Biochemist: What surface does this nanobody cover on the phage head-tail adapter protein?

Structural biologist: A patch of strands and loops that includes the target's N-terminus. Every structure and change in binding here is a model's prediction, not an observation.

Biochemist: The target sequence is MMWRDVISLIPTLEGRDSYGDETETDGDPREVFANKKSVRQSEFYQALAAGLKPEIVFEVREQEYQDEKKARYGETDYHIIRTFSRNGEILELVCSRYPMEG

The starting nanobody, numbered sequentially along its chain, is QVQLVESGGGSVQAGGSLRLSCAASGSFSGMGPAGWYRQAPGKQRELVAAILSNGAASYADFVKGRFTISRDNAKNTVYLQMNSLKPEDTAVYYCKAQIRLPGPGYRTAIYWGQGTQVTVSS

Predicted complex (target, then binder):
């Protein structure tokens, strides 16, 4: 498999504020090789039915993914709204710019 | 403004070597992942090699060990060492890089160089 692009996976750091309430912040981005793909028609309609607006898909090596919630490509940070394993080696990250109603 | 400035292209006989350089200039915090692409007349632009900030590299299959991508982070420069050149390698070679922009927050943008011609004669 030839890797044609690079994205950064953005981990989520859990903590507590001064009031003891749980918080989530972004950790340091980690660069991974990726391939950029268009959203397949079936994935688009399935995601829309669940109230999501998929915009782009990134393929990464499955072993590189550590359950991050965000990915960065260029100037844009994306929410990773779905993942799909193709063959246990390649993971598709279905991404959207919009946080869908929570 | 940020610019990627390419150098090192030219003409060489088959079997020869060239070293391409791509330096980032302008106002920025740092150079992130980068790569070299090429486009021959009548063909689509294709990836040659890519390199992460930590030096990890990926190569297109047609490279077959002939090219090496490297970087010098202190100079914000990416290199492509091209050995055992073949006439099929004749193309315009483009640098692409993600550049961290100055200011608050973590912001990046993708920039392309204008390209440098590589011509390999038999």

What does Gly32→Phe do in the binder's CDR1?

Structural biologist: It is predicted to bind worse. Neither the start nor this mutant has a reliable placement on the target, so contacts cannot say why.

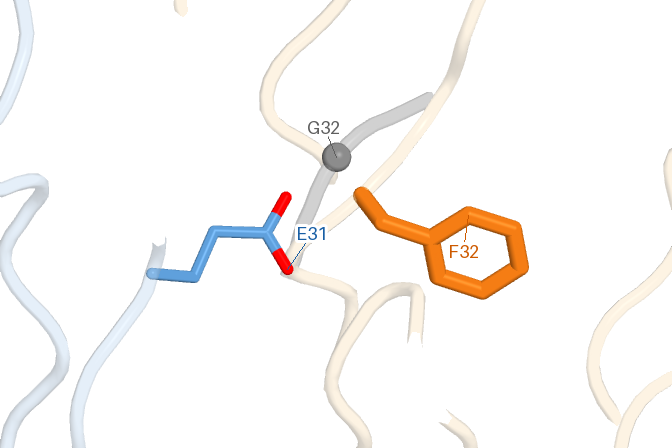
Gly32→Phe near target Glu31, with old side chains gray, new ones orange and target residues blue. These views use one predicted model apiece and draw its polar contacts as dashes; the discussion ignores those that don't recur across predictions.

Biochemist: And Leu52→Lys, in CDR2?

Structural biologist: That also scores below the start. A hydrophobic side chain becomes charged, but the docking remains too uncertain to interpret.

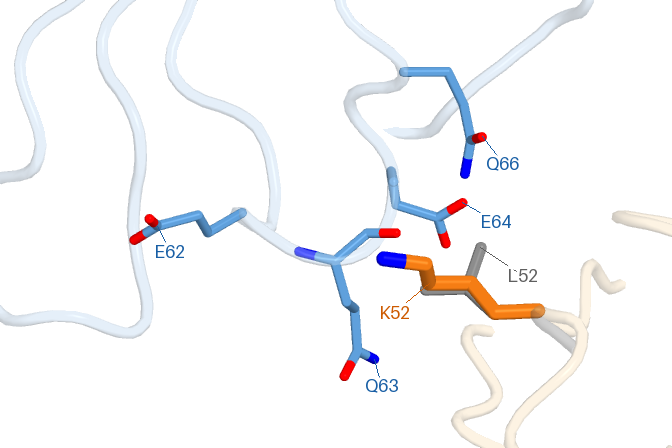
Leu52→Lys with target Glu62, Gln63, Glu64 and Gln66, the old binder overlaid on the new pose.

Biochemist: What about Ser53→Arg/Ala109→Gly, in CDR2 and CDR3?

Structural biologist: The predicted effect is negative. There is still no dependable pose, and the two replacements cannot be judged separately.

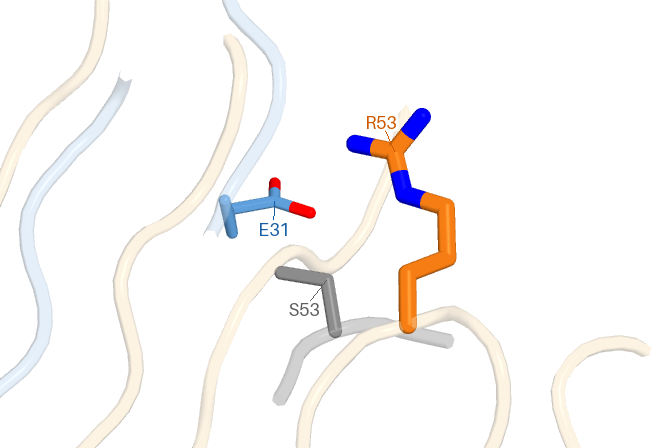
Ser53→Arg with target Glu31.

Biochemist: Ser29→Lys, in CDR1?

Structural biologist: A predicted gain, making this the best design so far. The binder now settles into a credible pose. Lys29 itself has no lasting contact with the target, so any help is presumably indirect.

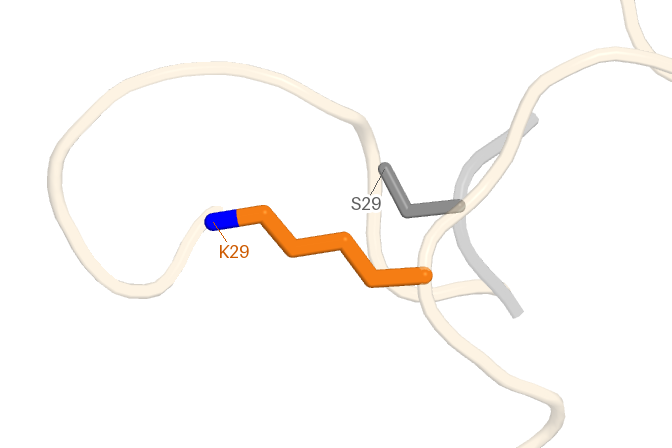
Ser29→Lys, with no target residue near enough to draw.

Biochemist: With Lys29 kept, how does Pro33→Arg fare in CDR1?

Structural biologist: It is predicted to bind far worse. Pro33 rests against the target's Val6 and Glu31, and with arginine the pose becomes unreliable. Its charge might seem suited to glutamate, but such a long chain may not fit.

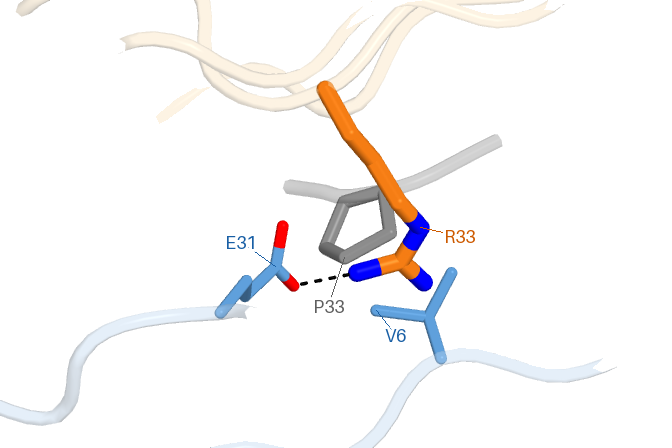
Pro33→Arg with target Val6 and Glu31.

Biochemist: And Ser53→Asn/Thr108→Asp?

Structural biologist: A large predicted loss. Ser53 hydrogen-bonds to target Glu31 through both backbone and side chain, while CDR3's Thr108 grazes target Arg72, Gly74 and Glu75. The mutant has no trustworthy pose, and either replacement could be responsible.

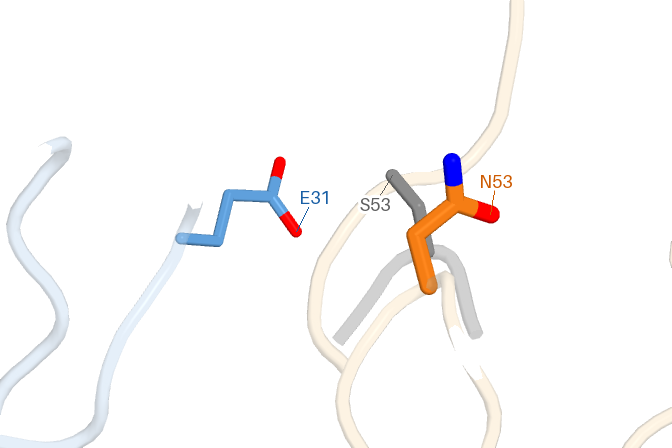
Ser53→Asn with target Glu31.

Biochemist: What happens with Ser58→Asp, in CDR2?

Structural biologist: It scores far above the best design so far and is carried forward. Serine hydrogen-bonds to the backbone of target Trp3 and lies against Phe33. Aspartate lies against both and adds a salt bridge to target Arg61, the likely source of the gain.

Elsewhere, binder Leu47 meets target Met2, Tyr106 moves from target Pro29 to Arg72, and Thr108 gains a backbone hydrogen bond to target Glu75.

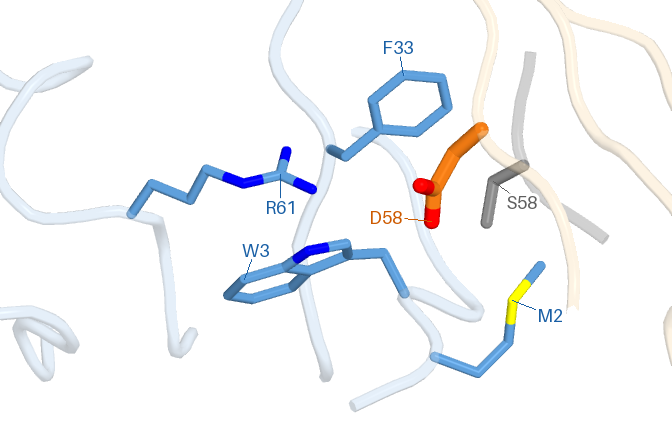
Ser58→Asp with target Met2, Trp3, Phe33 and Arg61.

Biochemist: How about Gly30→Ser/Ile110→Asp, in CDR1 and CDR3?

Structural biologist: The pair is predicted to bind better, so both join Lys29 and Asp58 in the best design so far. Neither position holds a contact with the target before or after, leaving the gain unexplained and the credit undivided.

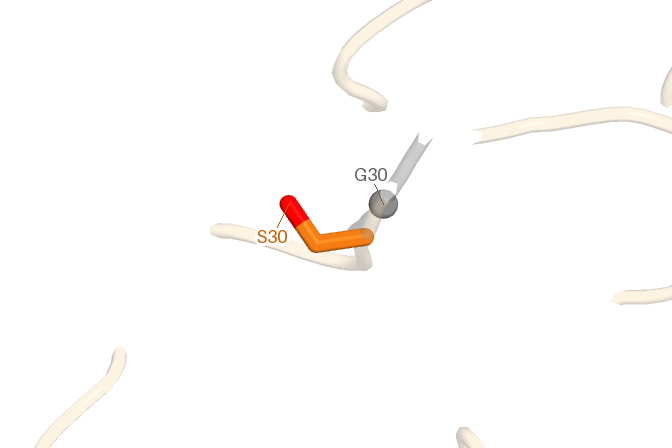
Gly30→Ser, with no target residue near enough to draw.

Biochemist: And Ser53→Lys?

Structural biologist: The predicted effect is strongly negative. Serine's hydrogen bonds to target Glu31 vanish, and lysine finds no stable partner. Asp58 loses its salt bridge, Thr108 loses its bond to Glu75, and Tyr106 slips back from Arg72 to Pro29. A short hydroxyl side chain seems to suit this spot better than a long positive one, consistent with the earlier mutants here.

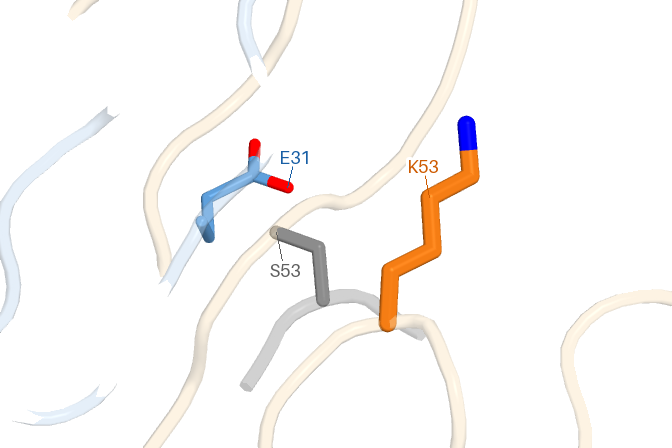
Ser53→Lys with target Glu31.

Biochemist: What does Pro33→Ser do?

Structural biologist: It scores far below the best design so far. Serine keeps the contact with target Val6 and makes a backbone hydrogen bond to Glu31. However, Tyr106 again leaves Arg72 for Pro29, and Thr108's bond to Glu75 goes. Perhaps a ring at position 33 helps seat the binder.

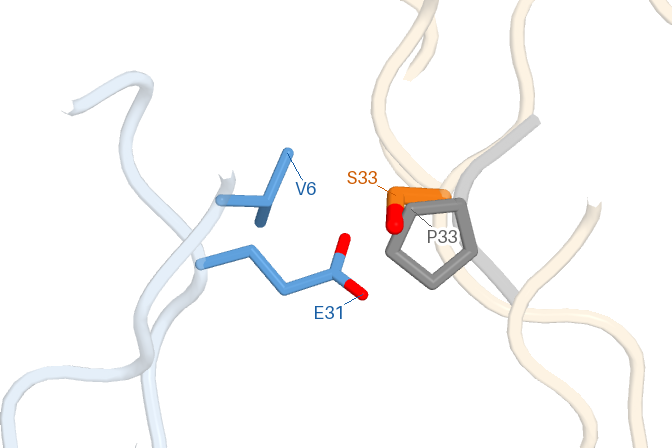
Pro33→Ser with target Val6 and Glu31.

Biochemist: Ile51→Val/Tyr106→His, in CDR2 and CDR3?

Structural biologist: Predicted binding is about the same, and neither is kept. Valine only brushes target Phe33, as isoleucine does. Histidine lies against target Arg72 like tyrosine and adds a hydrogen bond to it, without a net benefit for the pair.

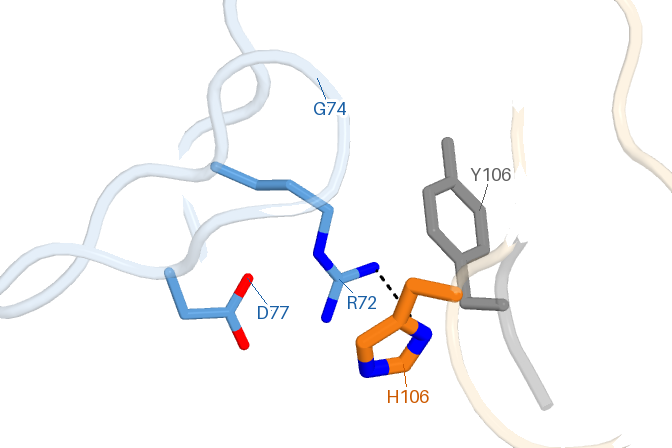
Tyr106→His with target Arg72, Gly74 and Asp77.

Biochemist: And Arg107→Leu, in CDR3?

Structural biologist: That brings a large predicted loss. Arginine makes only glancing contact with target Glu75, leucine makes none that persists, and neighbouring Thr108 loses its bond to that glutamate. The positive charge may help hold CDR3 near this acidic loop.

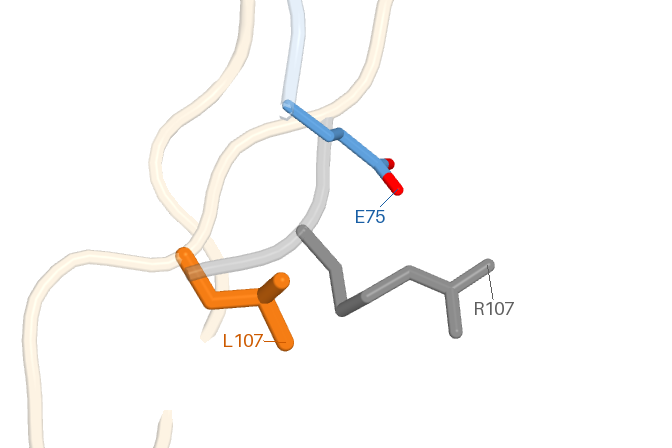
Arg107→Leu with target Glu75.

Biochemist: What about Pro33→His?

Structural biologist: It scores about level, so proline stays. Histidine keeps the contact with target Val6 and hydrogen-bonds to Glu31. A compact ring may fill this space in a way that neither small serine nor long arginine can.

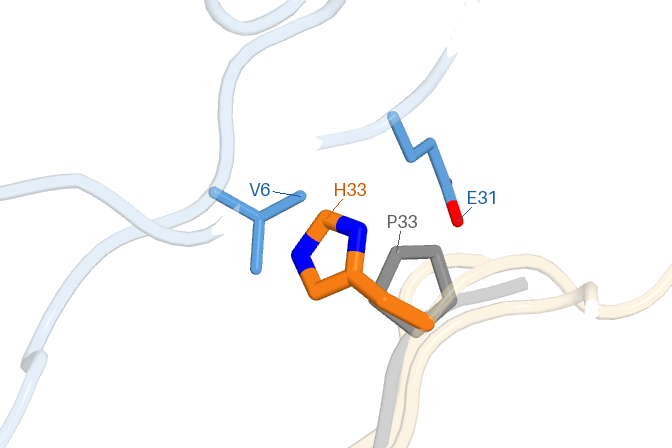
Pro33→His with target Val6 and Glu31.

Biochemist: How does Thr108→Tyr fare?

Structural biologist: It is predicted to bind worse. The backbone hydrogen bond to target Glu75 gives way to light contact with Gly74 and Glu75, and binder Leu52 loses touch with target Val32. The new side chain probably shifts the backbone out of position.

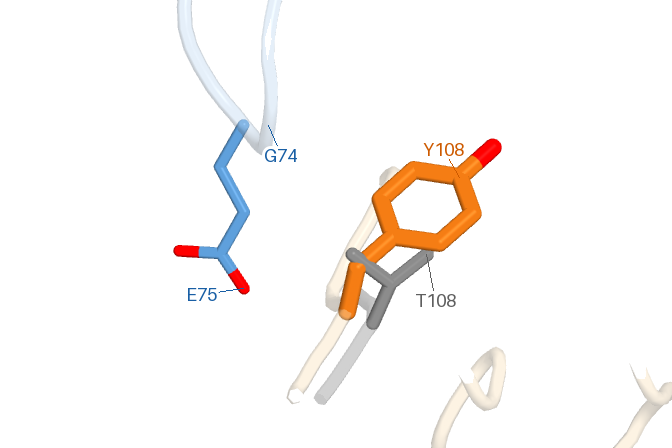
Thr108→Tyr with target Gly74 and Glu75.

Biochemist: And Asn54→Ser/Tyr106→Phe?

Structural biologist: The predicted effect is roughly neutral, and the pair is not kept. In CDR2, Asn54 has no regular target partner, and serine just skims Glu31. Phenylalanine still lies against target Arg72, suggesting that tyrosine's hydroxyl is dispensable.

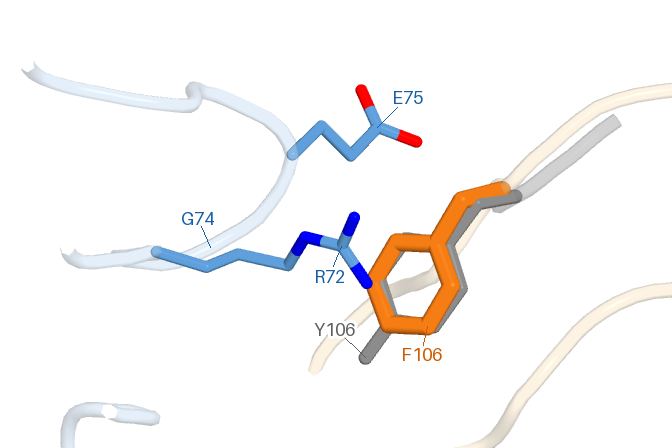
Tyr106→Phe with target Arg72, Gly74 and Glu75.

Biochemist: What of Leu52→His/Thr108→His?

Structural biologist: The mutant scores far below the best design so far. Leu52 nestles among target Val6, Glu31, Val32 and Phe33, and Thr108 bonds to Glu75, but with both histidines the placement becomes uncertain. A polar ring may suit leucine's largely hydrophobic site poorly, though either replacement could cause the loss.

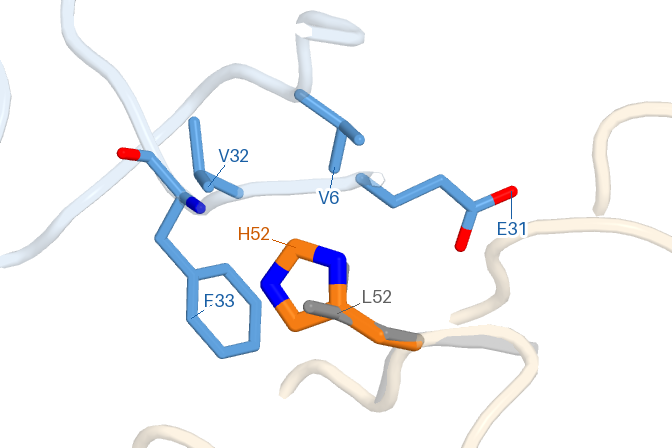
Leu52→His with target Val6, Glu31, Val32 and Phe33, the mutant overlaid on the earlier design's pose.

Biochemist: And Ile51→Leu?

Structural biologist: It is predicted to bind far worse. Isoleucine's faint contact with target Phe33 disappears, and although binder Ala60 reaches target Met2, Thr108 loses its bond to Glu75. Since the valine mutant holds level, branching next to the backbone may support CDR2's shape.

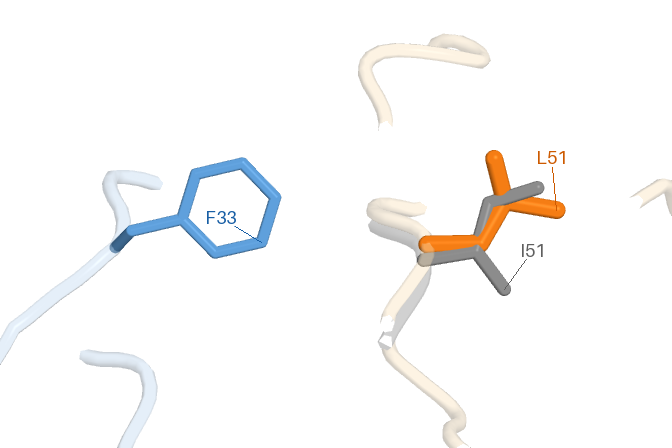
Ile51→Leu with target Phe33.

Biochemist: Which design is best overall?

Structural biologist: The one carrying Ser29→Lys/Gly30→Ser/Ser58→Asp/Ile110→Asp. It is predicted to bind far better than the start, with a confidently modelled interface. Its sequence is QVQLVESGGGSVQAGGSLRLSCAASGSFKSMGPAGWYRQAPGKQRELVAAILSNGAADYADFVKGRFTISRDNAKNTVYLQMNSLKPEDTAVYYCKAQIRLPGPGYRTADYWGQGTQVTVSS

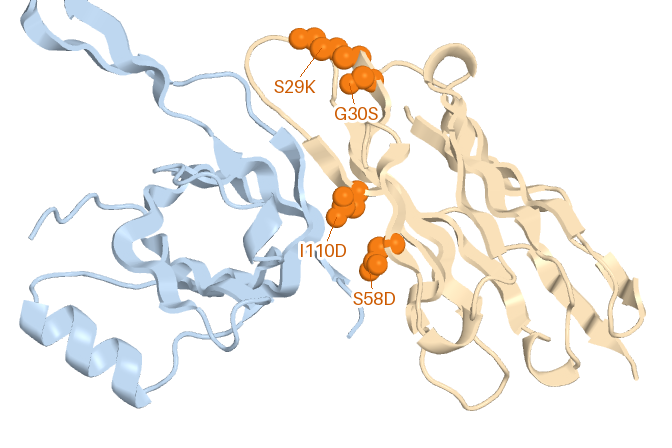
The final complex, with target pale blue, binder pale orange and side chains that differ from the start as orange spheres.

Biochemist: So what does this target want from a binder?

Structural biologist: The predictions favor a hydrophobic centre with well-placed polar partners around it. Binder Leu52 and Ala50 cover target Phe33, while a compact ring at 33, proline or histidine, meets target Val6 and Glu31. Framework Leu47 rests against target Met2 and Arg4. Small Ser53 hydrogen-bonds to Glu31, and acidic Asp58 pairs with target Arg61 while bonding to the backbone of Trp3.

In CDR3, they favor an aromatic ring at 106 against target Arg72, arginine at 107, and threonine at 108 with its backbone bonded to Glu75. That bond disappears in several mutants with large predicted losses. Lys29 and the Ser30/Asp110 pair are favored too, although contacts do not explain why.

The replacements to avoid, by these predictions, are arginine or serine at 33, leucine at 51 or 107, lysine at 52, longer side chains at 53 and a bulky ring at 108. An opposite charge or an extra hydrogen bond is unlikely to help if it unseats the rest of the interface.